User: The target is DNA-directed RNA polymerase subunit h, from unclassified viruses.

Target sequence: MNDYEPGLVYNNLVKMMNYRGVKLNSEPFDSDALVQKLNHYEFATIVGTRDKSDPRGAATVIAVLIAPKSKYANTSGNFKKLLSNLPKVRDDQNLDVIFVSEMPLTIHIKKLMIVHRLKNPKVMLEDHSYEMFLIEKPKHASVPLHIIATDKEINDFCNKYKKNKNDFGKILQSDVQAVWLGLRPGMCVKIIRISENAGNAIAYRICIKG

Starting binder: MSKEEIKREIAKKYEKKLREEGAKYGIKEVELKYEDGEFKVKIKGALKNPKEANDSLYKIFQEYFAELRKVD

The two are predicted to dock like this:
Amino acid sequence: MNDYEPGLVYNNLVKMMNYRGVKLNSEPFDSDALVQKLNHYEFATIVGTRDKSDPRGAATVIAVLIAPKSKYANTSGNFKKLLSNLPKVRDDQNLDVIFVSEMPLTIHIKKLMIVHRLKNPKVMLEDHSYEMFLIEKPKHASVPLHIIATDKEINDFCNKYKKNKNDFGKILQSDVQAVWLGLRPGMCVKIIRISENAGNAIAYRICIKG
Amino acid sequence: MSKEEIKREIAKKYEKKLREEGAKYGIKEVELKYEDGEFKVKIKGALKNPKEANDSLYKIFQEYFAELRKVD
């Protein structure tokens, strides 16, 4: 088993929490502690909170790093145990849960997640493989800067120019930048291109399902 | 000071930061304005070390927009 790969993923999940406006509840595990946690429990968590001032809304946010070849990623019954142990959702916030597994989760497990969301509408579940988090993808030099936009910013712009936000350029929810920012359909992002030839370097995009 | 005046002062502060940091990477012109609900950004130059430049400028932009949000 390659303990370094889960270590890279873990460290980048900590960075992703910052991209999502999450303040961590405790210090992240160091390398040795993480290895022990993954060997013993077959998963490790990163937990934090996002306050209501963030455009993405108030939430408890949990990233669940599932160990390589873990039973929790292989069978619906074991994955259901992860779901049943999620904390209770507070009335004034969402619960955002990000499962990260070495390989993509099976269709059967993804169906469990859909059912769970239907029964628990304030629980937002997503899943990714390690590949999404092996490097800090938003800092790739050829990709423009993506910064979350507030509803006020978008409304002010649209009112000033008599525009509809649905006429903005699009960004898919599955886009790497959207994943790292935790965008949901309807949310907008500011795009800033730093280039030799740009006049106004800022543009907007709206997140859509896909 | 009014919210608009505070936002204009924040824009001046971060324009200076972007000029100072951007000069290290070949940025020659920086303009940062806030006008009646619109953010205007002009950045021109031939970037040296574009990965490092993007990382450094990303931090400055994040701080800028976070400070603007606090005014609201």
């Amino acid at each position: 088993m390659n303990d370094y790969e889960p270590g890279l993923v873990y460290n980048n999940l900590v960075k992703m929490m910052n991209y999502r406006g999450v303040k961590l509840n405790s210090e992240p595990f160091d390398s040795d502690a993480l290895v022990q946690k993954l060997n013993h429990y077959e998963f490790a968590t990163i937990v934090g909170t996002r306050d209501k001032s963030d455009p993405r809304g108030a939430a408890t946010v949990i990233a669940v790093l599932i160990a390589p070849k873990s039973k929790y990623a292989n069978t619906s019954g074991n994955f259901k145990k992860l779901l049943s142990n999620l904390p209770k959702v507070r009335d004034d916030q969402n619960l955002d849960v990000i499962f990260v597994s070495e390989m993509p989760l099976t269709i059967h497990i993804k169906k469990l997640m859909i059912v769970h969301r239907l029964k628990n509408p304030k629980v937002m579940l997503e899943d990714h493989s390690y590949e999404m988090f092996l490097i800090e993808k938003p800092k790739h030099a050829s990709v423009p800067l993506h910064i979350i936009a507030t509803d006020k910013e978008i409304n002010d712009f649209c009112n000033k120019y008599k525009k509809n936000k649905n006429d903005f350029g699009k960004i898919l929810q599955s886009d790497v930048q959207a994943v790292w920012l935790g965008l949901r359909p309807g949310m907008c992002v500011k795009i800033i291109r730093i280039s030799e030839n740009a006049g106004n370097a800022i543009a907007y995009r709206i997140c859509i399902k896909g | 000071m009014s919210k608009e005046e505070i936002k204009r002062e924040i824009a001046k502060k971060y324009e200076k930061k972007l000029r100072e940091e951007g000069a290290k990477y070949g940025i020659k012109e920086v303009e940062l304005k806030y006008e009646d609900g619109e953010f205007k950004v002009k950045i021109k130059g031939a970037l040296k070390n574009p990965k490092e430049a993007n990382d450094s400028l990303y931090k400055i932009f994040q701080e800028y927009f976070a400070e603007l949000r606090k005014v609201d």

Expert: Every structure here is a computed model of binder and target, and every binding outcome is a prediction rather than a measurement.

User: Does Arg69Lys in the binder improve predicted recognition of the target?

Expert: No, predicted recognition worsens. Arg69, in the binder's second helix, rests against target Thr150, near the similarly charged Lys190. Lysine keeps the Thr150 contact and avoids that close approach, but elsewhere binder Asp55 loses its salt bridge to target Lys139, and binder Tyr58 trades target Tyr19 for Pro144. Those distant shifts may outweigh any local relief. The starting design remains the running best.

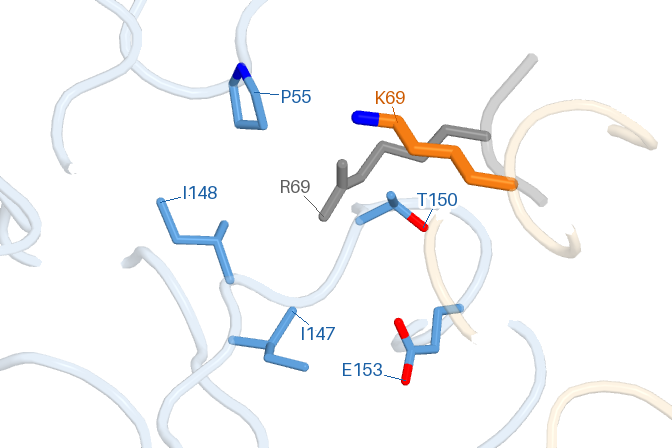
Arg69Lys near target Thr150 and Glu153, with the old side chain gray, the new one orange and target residues blue. The close-ups each come from a single predicted structure, whose polar contacts are dashed; the text follows the consensus of the predictions, so the two can differ.

User: Is Gly37Asp + Tyr58Phe expected to bind more firmly than the running best?

Expert: No, less firmly in the prediction. Binder Gly37, in the loop between the strands, only grazes the target, and aspartate there puts a negative charge beside target Asp156. In the second helix, Tyr58 lies against target Tyr19 and Leu145 and hydrogen-bonds to the backbone of His146. Phenylalanine contacts Tyr19 and Ile147 but lacks the hydroxyl for that bond. Either substitution could be responsible.

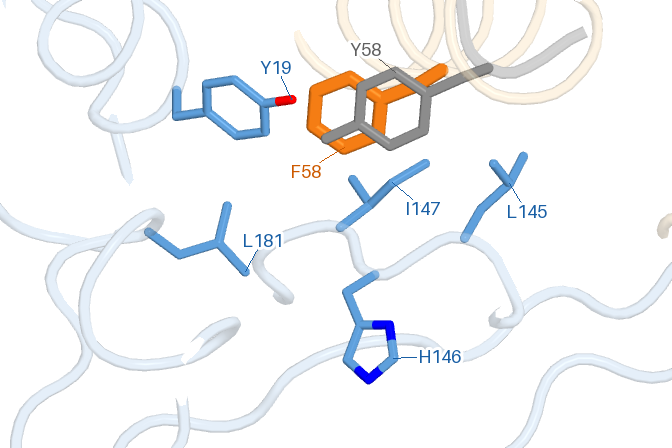
Tyr58Phe among target Tyr19, Leu145, His146 and Ile147.

User: Which direction does the predicted affinity move with Phe65Glu?

Expert: Sharply downward. Binder Phe65, in the second helix, covers target Ile147, Lys190 and Ile192, and the mutant has no reliably modelled pose. Despite the nearby lysine, this patch probably needs a nonpolar partner, since burying a carboxylate against isoleucines is costly.

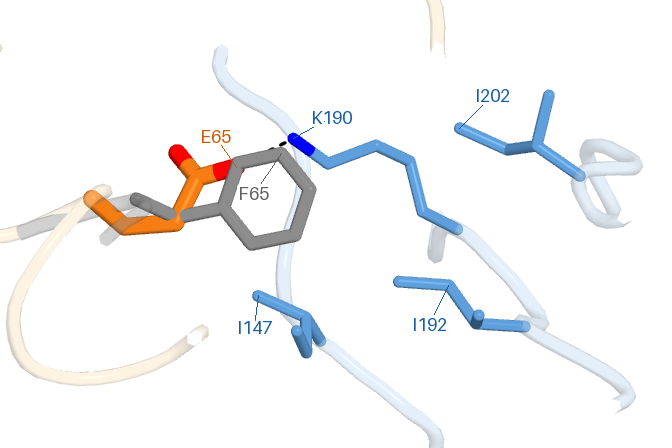
Phe65Glu beside target Ile147, Lys190 and Ile192.

User: For the Gly45Asn mutant, indicate the direction of any change in computed binding.

Expert: Downward: computed binding deteriorates. Binder Gly45, in the second strand, only brushes target Ser195 and Glu196, yet with asparagine the binder's placement becomes uncertain. Such light contacts don't explain the loss. The site may need glycine's small size or backbone freedom.

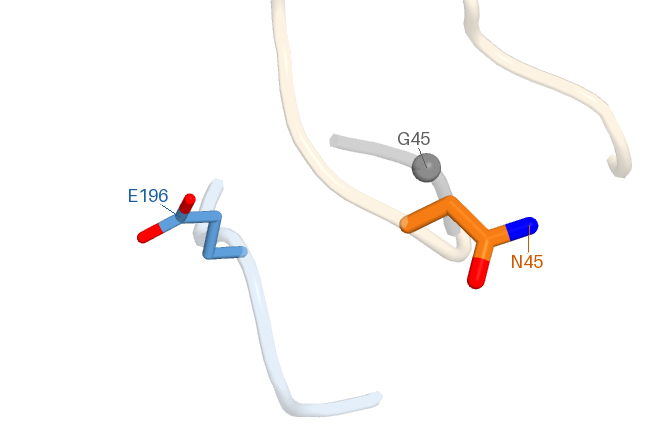
Gly45Asn near target Glu196.

User: Is the Lys28Arg + Ala46His + Asp55Glu mutant predicted to hold the target more tightly?

Expert: Seemingly yes, and it becomes the running best. In the binder's first strand, Lys28 has no lasting target contact, whereas arginine just reaches target Glu196. Loop position 46 skims Glu196 as either alanine or histidine. In the second helix, Glu55 keeps aspartate's salt bridge to target Lys139. Longer charged side chains may reach their partners more easily, but the contacts change too little to credit any one substitution. All three carry forward.

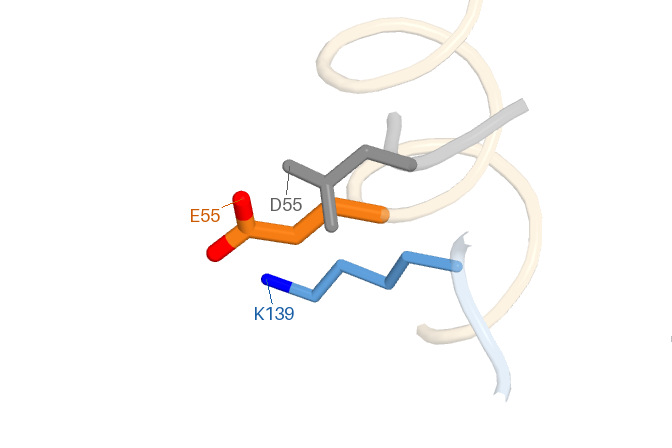
Asp55Glu beside target Lys139.

User: Does Gly37Asp + Tyr58Gln + Arg69Lys improve modelled recognition?

Expert: No, modelled recognition worsens greatly, and no dependable pose emerges. Glutamine removes the binder ring that lies against target Tyr19, Leu145 and Ile147, which is plausibly costly. However, Arg69Lys is already unfavorable alone, and Gly37Asp again brings an acid toward target Asp156, so the blame cannot be divided.

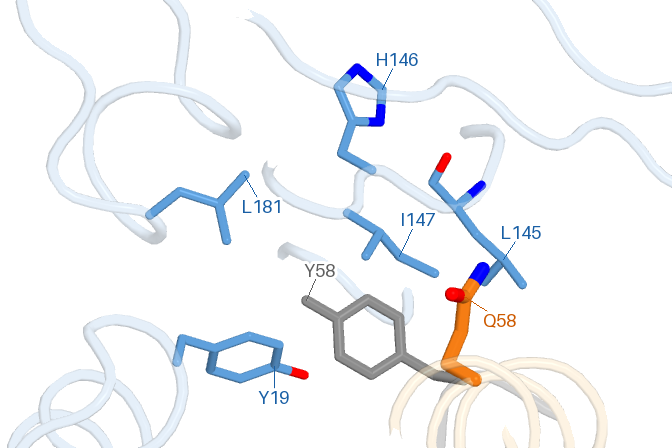
Tyr58Gln laid onto the earlier design's pose, near target Tyr19, Leu145, His146 and Ile147.

User: I'm curious whether Phe61Leu is predicted to bind more firmly than the running best.

Expert: No, the prediction is that it binds less firmly. From the binder's second helix, Phe61 spans target Leu145, Ile147 and Ile192, while leucine reaches only Leu145. The backbone hydrogen bond between binder Glu35 and target Lys160 also disappears. Being hydrophobic is apparently not enough here: the side chain must be large enough to cover the patch.

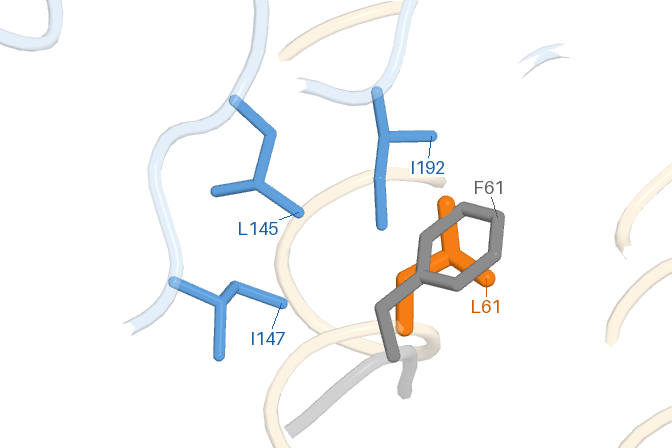
Phe61Leu against target Leu145, Ile147 and Ile192.

User: Which way does the computed affinity move with Arg28Asn + Glu55Gln?

Expert: Downward. Binder Asn28 loses arginine's light touch on target Glu196, and Gln55 still lies against target Lys139 but cannot form a salt bridge. Each substitution removes a charge facing an opposite one, so weaker attraction is a reasonable inference, though their shares are unknown.

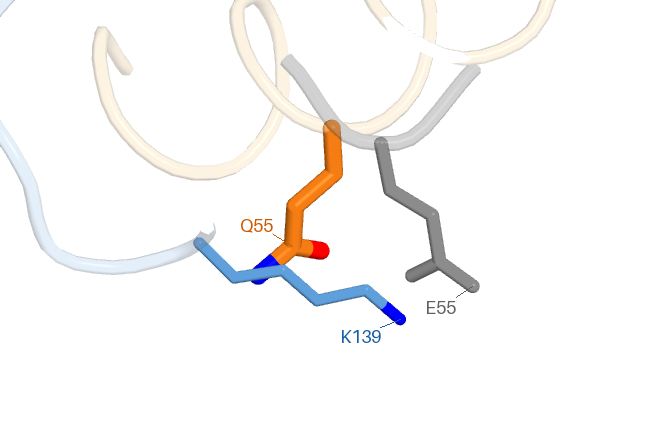
Glu55Gln beside target Lys139.

User: For Gly37Tyr, what is the direction of any change in predicted binding?

Expert: Downward: predicted binding deteriorates. Unlike glycine, the tyrosine settles against target Asp156, and binder Asp36 gains a salt bridge to target Lys160. But binder Glu35 loses its backbone hydrogen bond to Lys160, while binder Pro50 and Asn54 come away from target Ala141 and Leu145. A bulky residue in this loop may shift the whole binder.

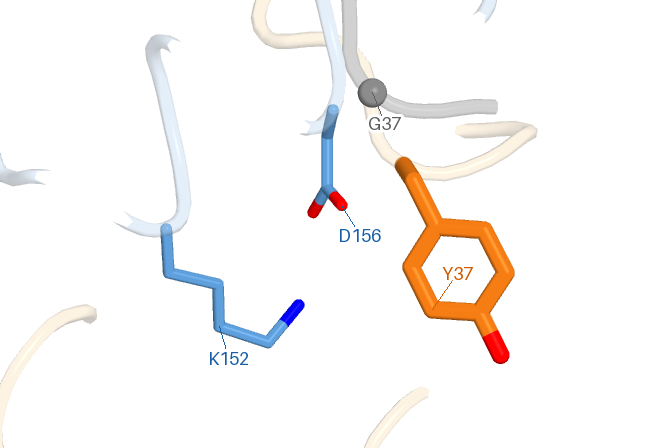
Gly37Tyr near target Lys152 and Asp156.

User: Does the Arg28Asn + Leu47Tyr mutant hold on more tightly in the model?

Expert: Seemingly not; its modelled grip loosens. Binder loop residue 47 contacts target Ile194 as either leucine or tyrosine, so the ring finds no new partner. Binder Asn28 again falls short of target Glu196, and binder Tyr58 loses touch with target Tyr19. Both mutants carrying Arg28Asn fare worse, but neither isolates it.

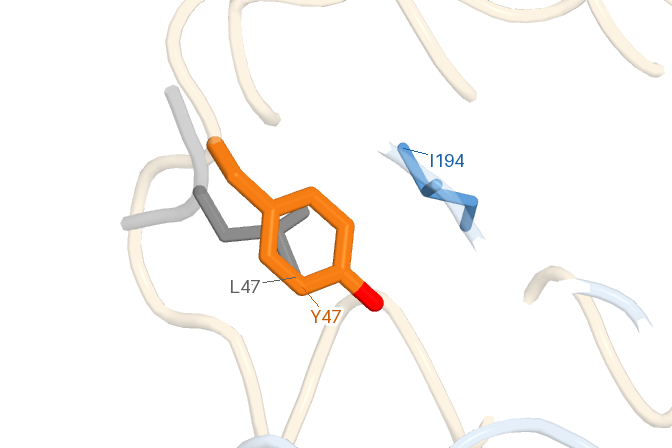
Leu47Tyr beside target Ile194.

User: Does Lys44Leu + Glu55Asp + Tyr58Arg improve predicted recognition?

Expert: No; predicted recognition is about the same, and the running best stays. In the binder's second strand, Leu44 meets target Asn197, where lysine only skims that loop. Binder Asp55 retains the salt bridge to target Lys139 but sits near the negative Glu136. Binder Arg58 gives up tyrosine's contacts with target Leu145, His146 and Ile147, instead lying against and hydrogen-bonding to Tyr19 and forming a salt bridge with Glu136. Gains and losses may cancel, so a ring at 58 is not indispensable in this combination.

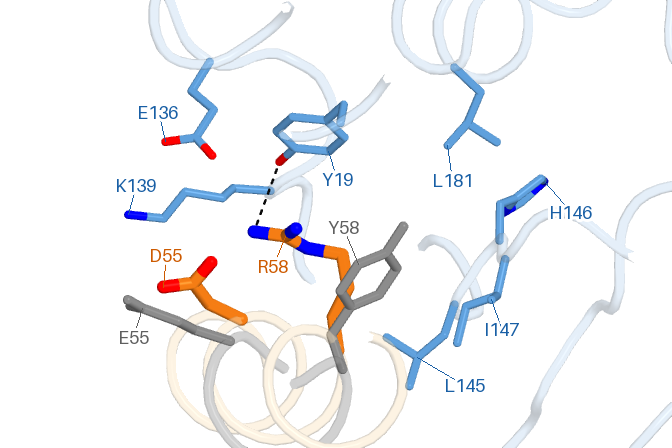
Tyr58Arg and Glu55Asp near target Tyr19, Glu136 and Lys139.

User: Is Lys44Val + Glu55Leu computed to bind more firmly than the running best?

Expert: No, it is computed to bind less firmly. Binder Val44, like lysine, only grazes the target loop from Ser195 to Ala198. Leu55 stays against target Lys139 without the salt bridge. That echoes Glu55Gln and suggests an acid is useful at 55, although both neutral replacements come with a second substitution.

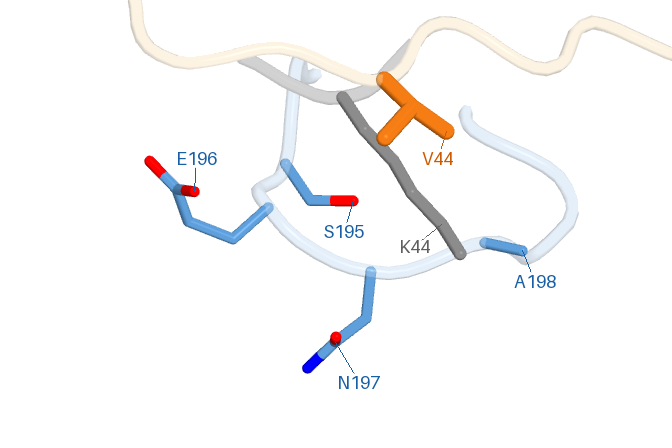
Lys44Val near target Ser195, Glu196, Asn197 and Ala198.

User: Which direction does the expected affinity move with Asn54Glu + Asp72Glu?

Expert: Steeply downward, with no trustworthy pose. In the running best, second-helix Asn54 hydrogen-bonds to the backbone of target His140 and touches Leu145, while the binder's terminal Asp72 rests on target Lys152. Glutamate at 54 cannot donate a hydrogen bond and brings charge to a partly nonpolar site. That seems a likelier cause than lengthening the terminal acid, but the two are not separated.

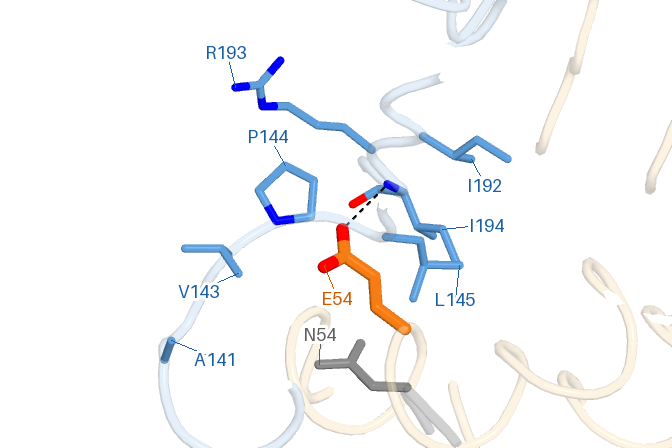
Asn54Glu near target Ala141, Val143, Pro144 and Leu145.

User: For the Lys51Gln + Asn54His mutant, indicate any change in modelled binding.

Expert: Upward: modelled binding improves, and both substitutions enter the running best. Early in the binder's second helix, Lys51 hardly meets target Lys139, whereas neutral glutamine lies against it, perhaps because the repulsion is gone. His54 keeps the contact with target Leu145 and hydrogen-bonds to the backbone of Val143 instead of His140. Histidine offers both a donor and a flat ring, but either substitution could supply the gain.

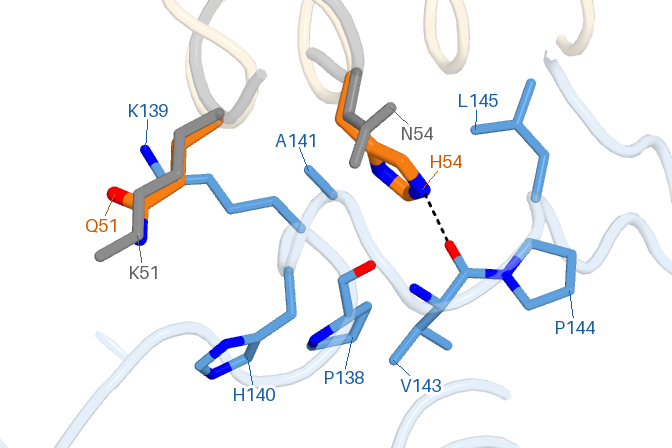
Asn54His and Lys51Gln near target Lys139, His140, Val143 and Leu145.

User: Is the Glu38Tyr mutant expected to hold on more tightly?

Expert: Seemingly not; its expected grip stays similar, and the running best is unchanged. Binder Glu38, in the second strand, forms a salt bridge with target Lys160 and a hydrogen bond with Tyr161. Tyrosine exchanges these for packing against target Phe157 and Tyr161, while binder His54 loses its bond to target Val143. Aromatic contact seems roughly to compensate.

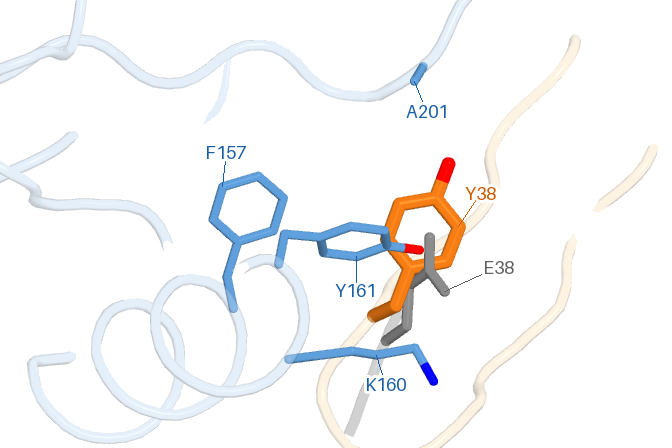
Glu38Tyr beside target Phe157, Lys160 and Tyr161.

User: Does Lys17Ile + Val41Leu improve computed recognition?

Expert: No, computed recognition worsens. Position 17, in the binder's first helix, has no stable target contact either way. In the second strand, Leu41 keeps valine's contact with target Ile202 and adds Ile192, and binder His46 gains a backbone hydrogen bond to target Glu196. These additions don't explain the decline. Leucine may suit the strand less than valine, or Ile17 may affect the binder's own fold.

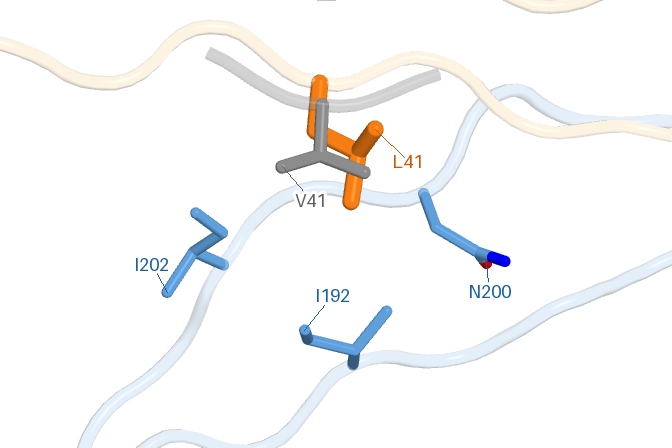
Val41Leu near target Ile192, Asn200 and Ile202.

User: Is Glu38Lys + Lys44Asp predicted to bind more firmly than the running best?

Expert: No, far less firmly in the prediction, and the complex cannot be modelled with confidence. Binder Lys38 replaces the partner of target Lys160 with a like charge, and Asp44 puts an acid by the target loop containing Glu196. Both reversals could cause repulsion, though without a pose that remains an inference.

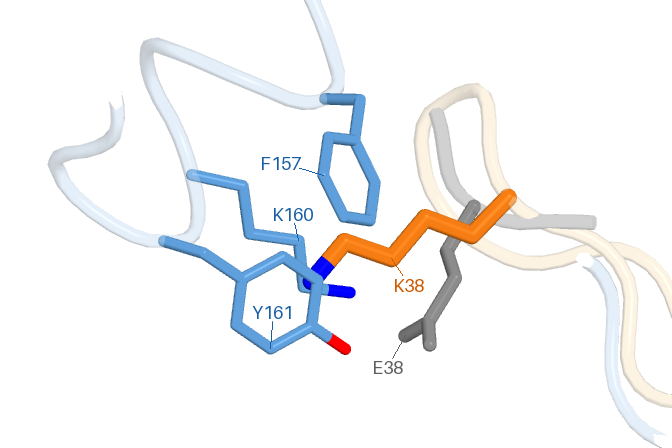
Glu38Lys laid onto the earlier design's pose, near target Phe157, Lys160 and Tyr161.

User: Which way does the predicted affinity move with Glu38Asp?

Expert: Upward, making this mutant the running best. The shorter binder acid still lies against target Lys160 and Tyr161 and keeps the hydrogen bond to Tyr161, but loses the salt bridge. Neighboring binder Phe39 gains contact with target Lys190. The shorter side chain may let the strand seat better, and the salt bridge appears dispensable, as it does with tyrosine.

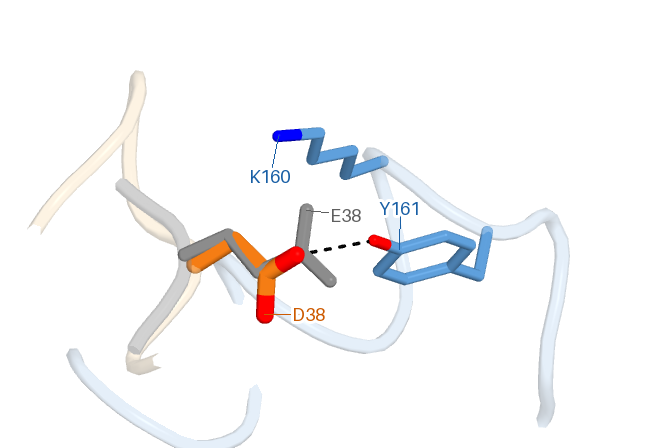
Glu38Asp beside target Lys160 and Tyr161.

User: Which design is best overall?

Expert: The one carrying Lys28Arg + Glu38Asp + Ala46His + Lys51Gln + Asn54His + Asp55Glu. It is predicted to bind far better than the starting design, with a confidently modelled interface.

Final binder: MSKEEIKREIAKKYEKKLREEGAKYGIREVELKYEDGDFKVKIKGHLKNPQEAHESLYKIFQEYFAELRKVD

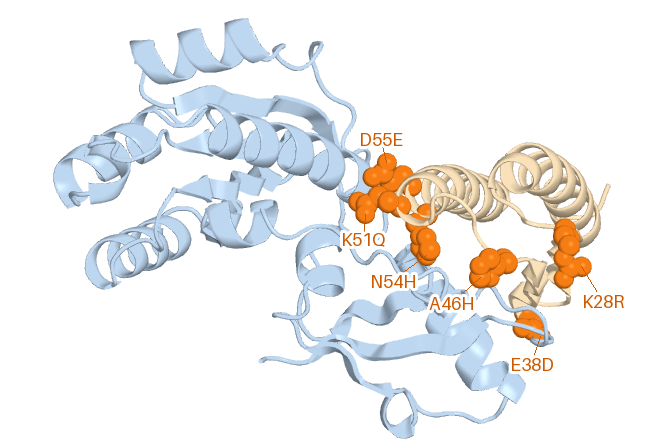
The whole final complex, with the target pale blue, the binder pale orange and side chains that differ from the start as orange spheres.

User: What does this target want from a binder?

Expert: The predictions favor large nonpolar side chains on the binder's second helix, with Phe61 and Phe65 together covering target Leu145, Ile147 and Ile192. Tyr58 adds packing and a backbone hydrogen bond, to target Tyr19 in the final model, although arginine is tolerated there in one combination. Position 54 seems to suit a hydrogen-bond donor that also packs, such as histidine, accompanied by neutral Gln51.

The binder's second strand pairs with the target backbone through Val41 and Ile43, while Ile43 and Leu47 cover target Ile194. At 38, aspartate does best, hydrogen-bonding to target Tyr161.

Around the edges, the predictions favor complementary charges. In the final model, binder Arg28 pairs with target Glu196, Arg69 with Glu153, Asp72 with Lys152, and Glu55 with Lys15 rather than its earlier partner Lys139.

They argue against shrinking Phe61, charging position 65, swapping Arg69 for lysine, or replacing Gly37 or Gly45. Less certainly, because these come only in combinations, they disfavor neutralizing 28 or 55, an acid at 54, leucine at 41, and reversing the charges at 38 and 44.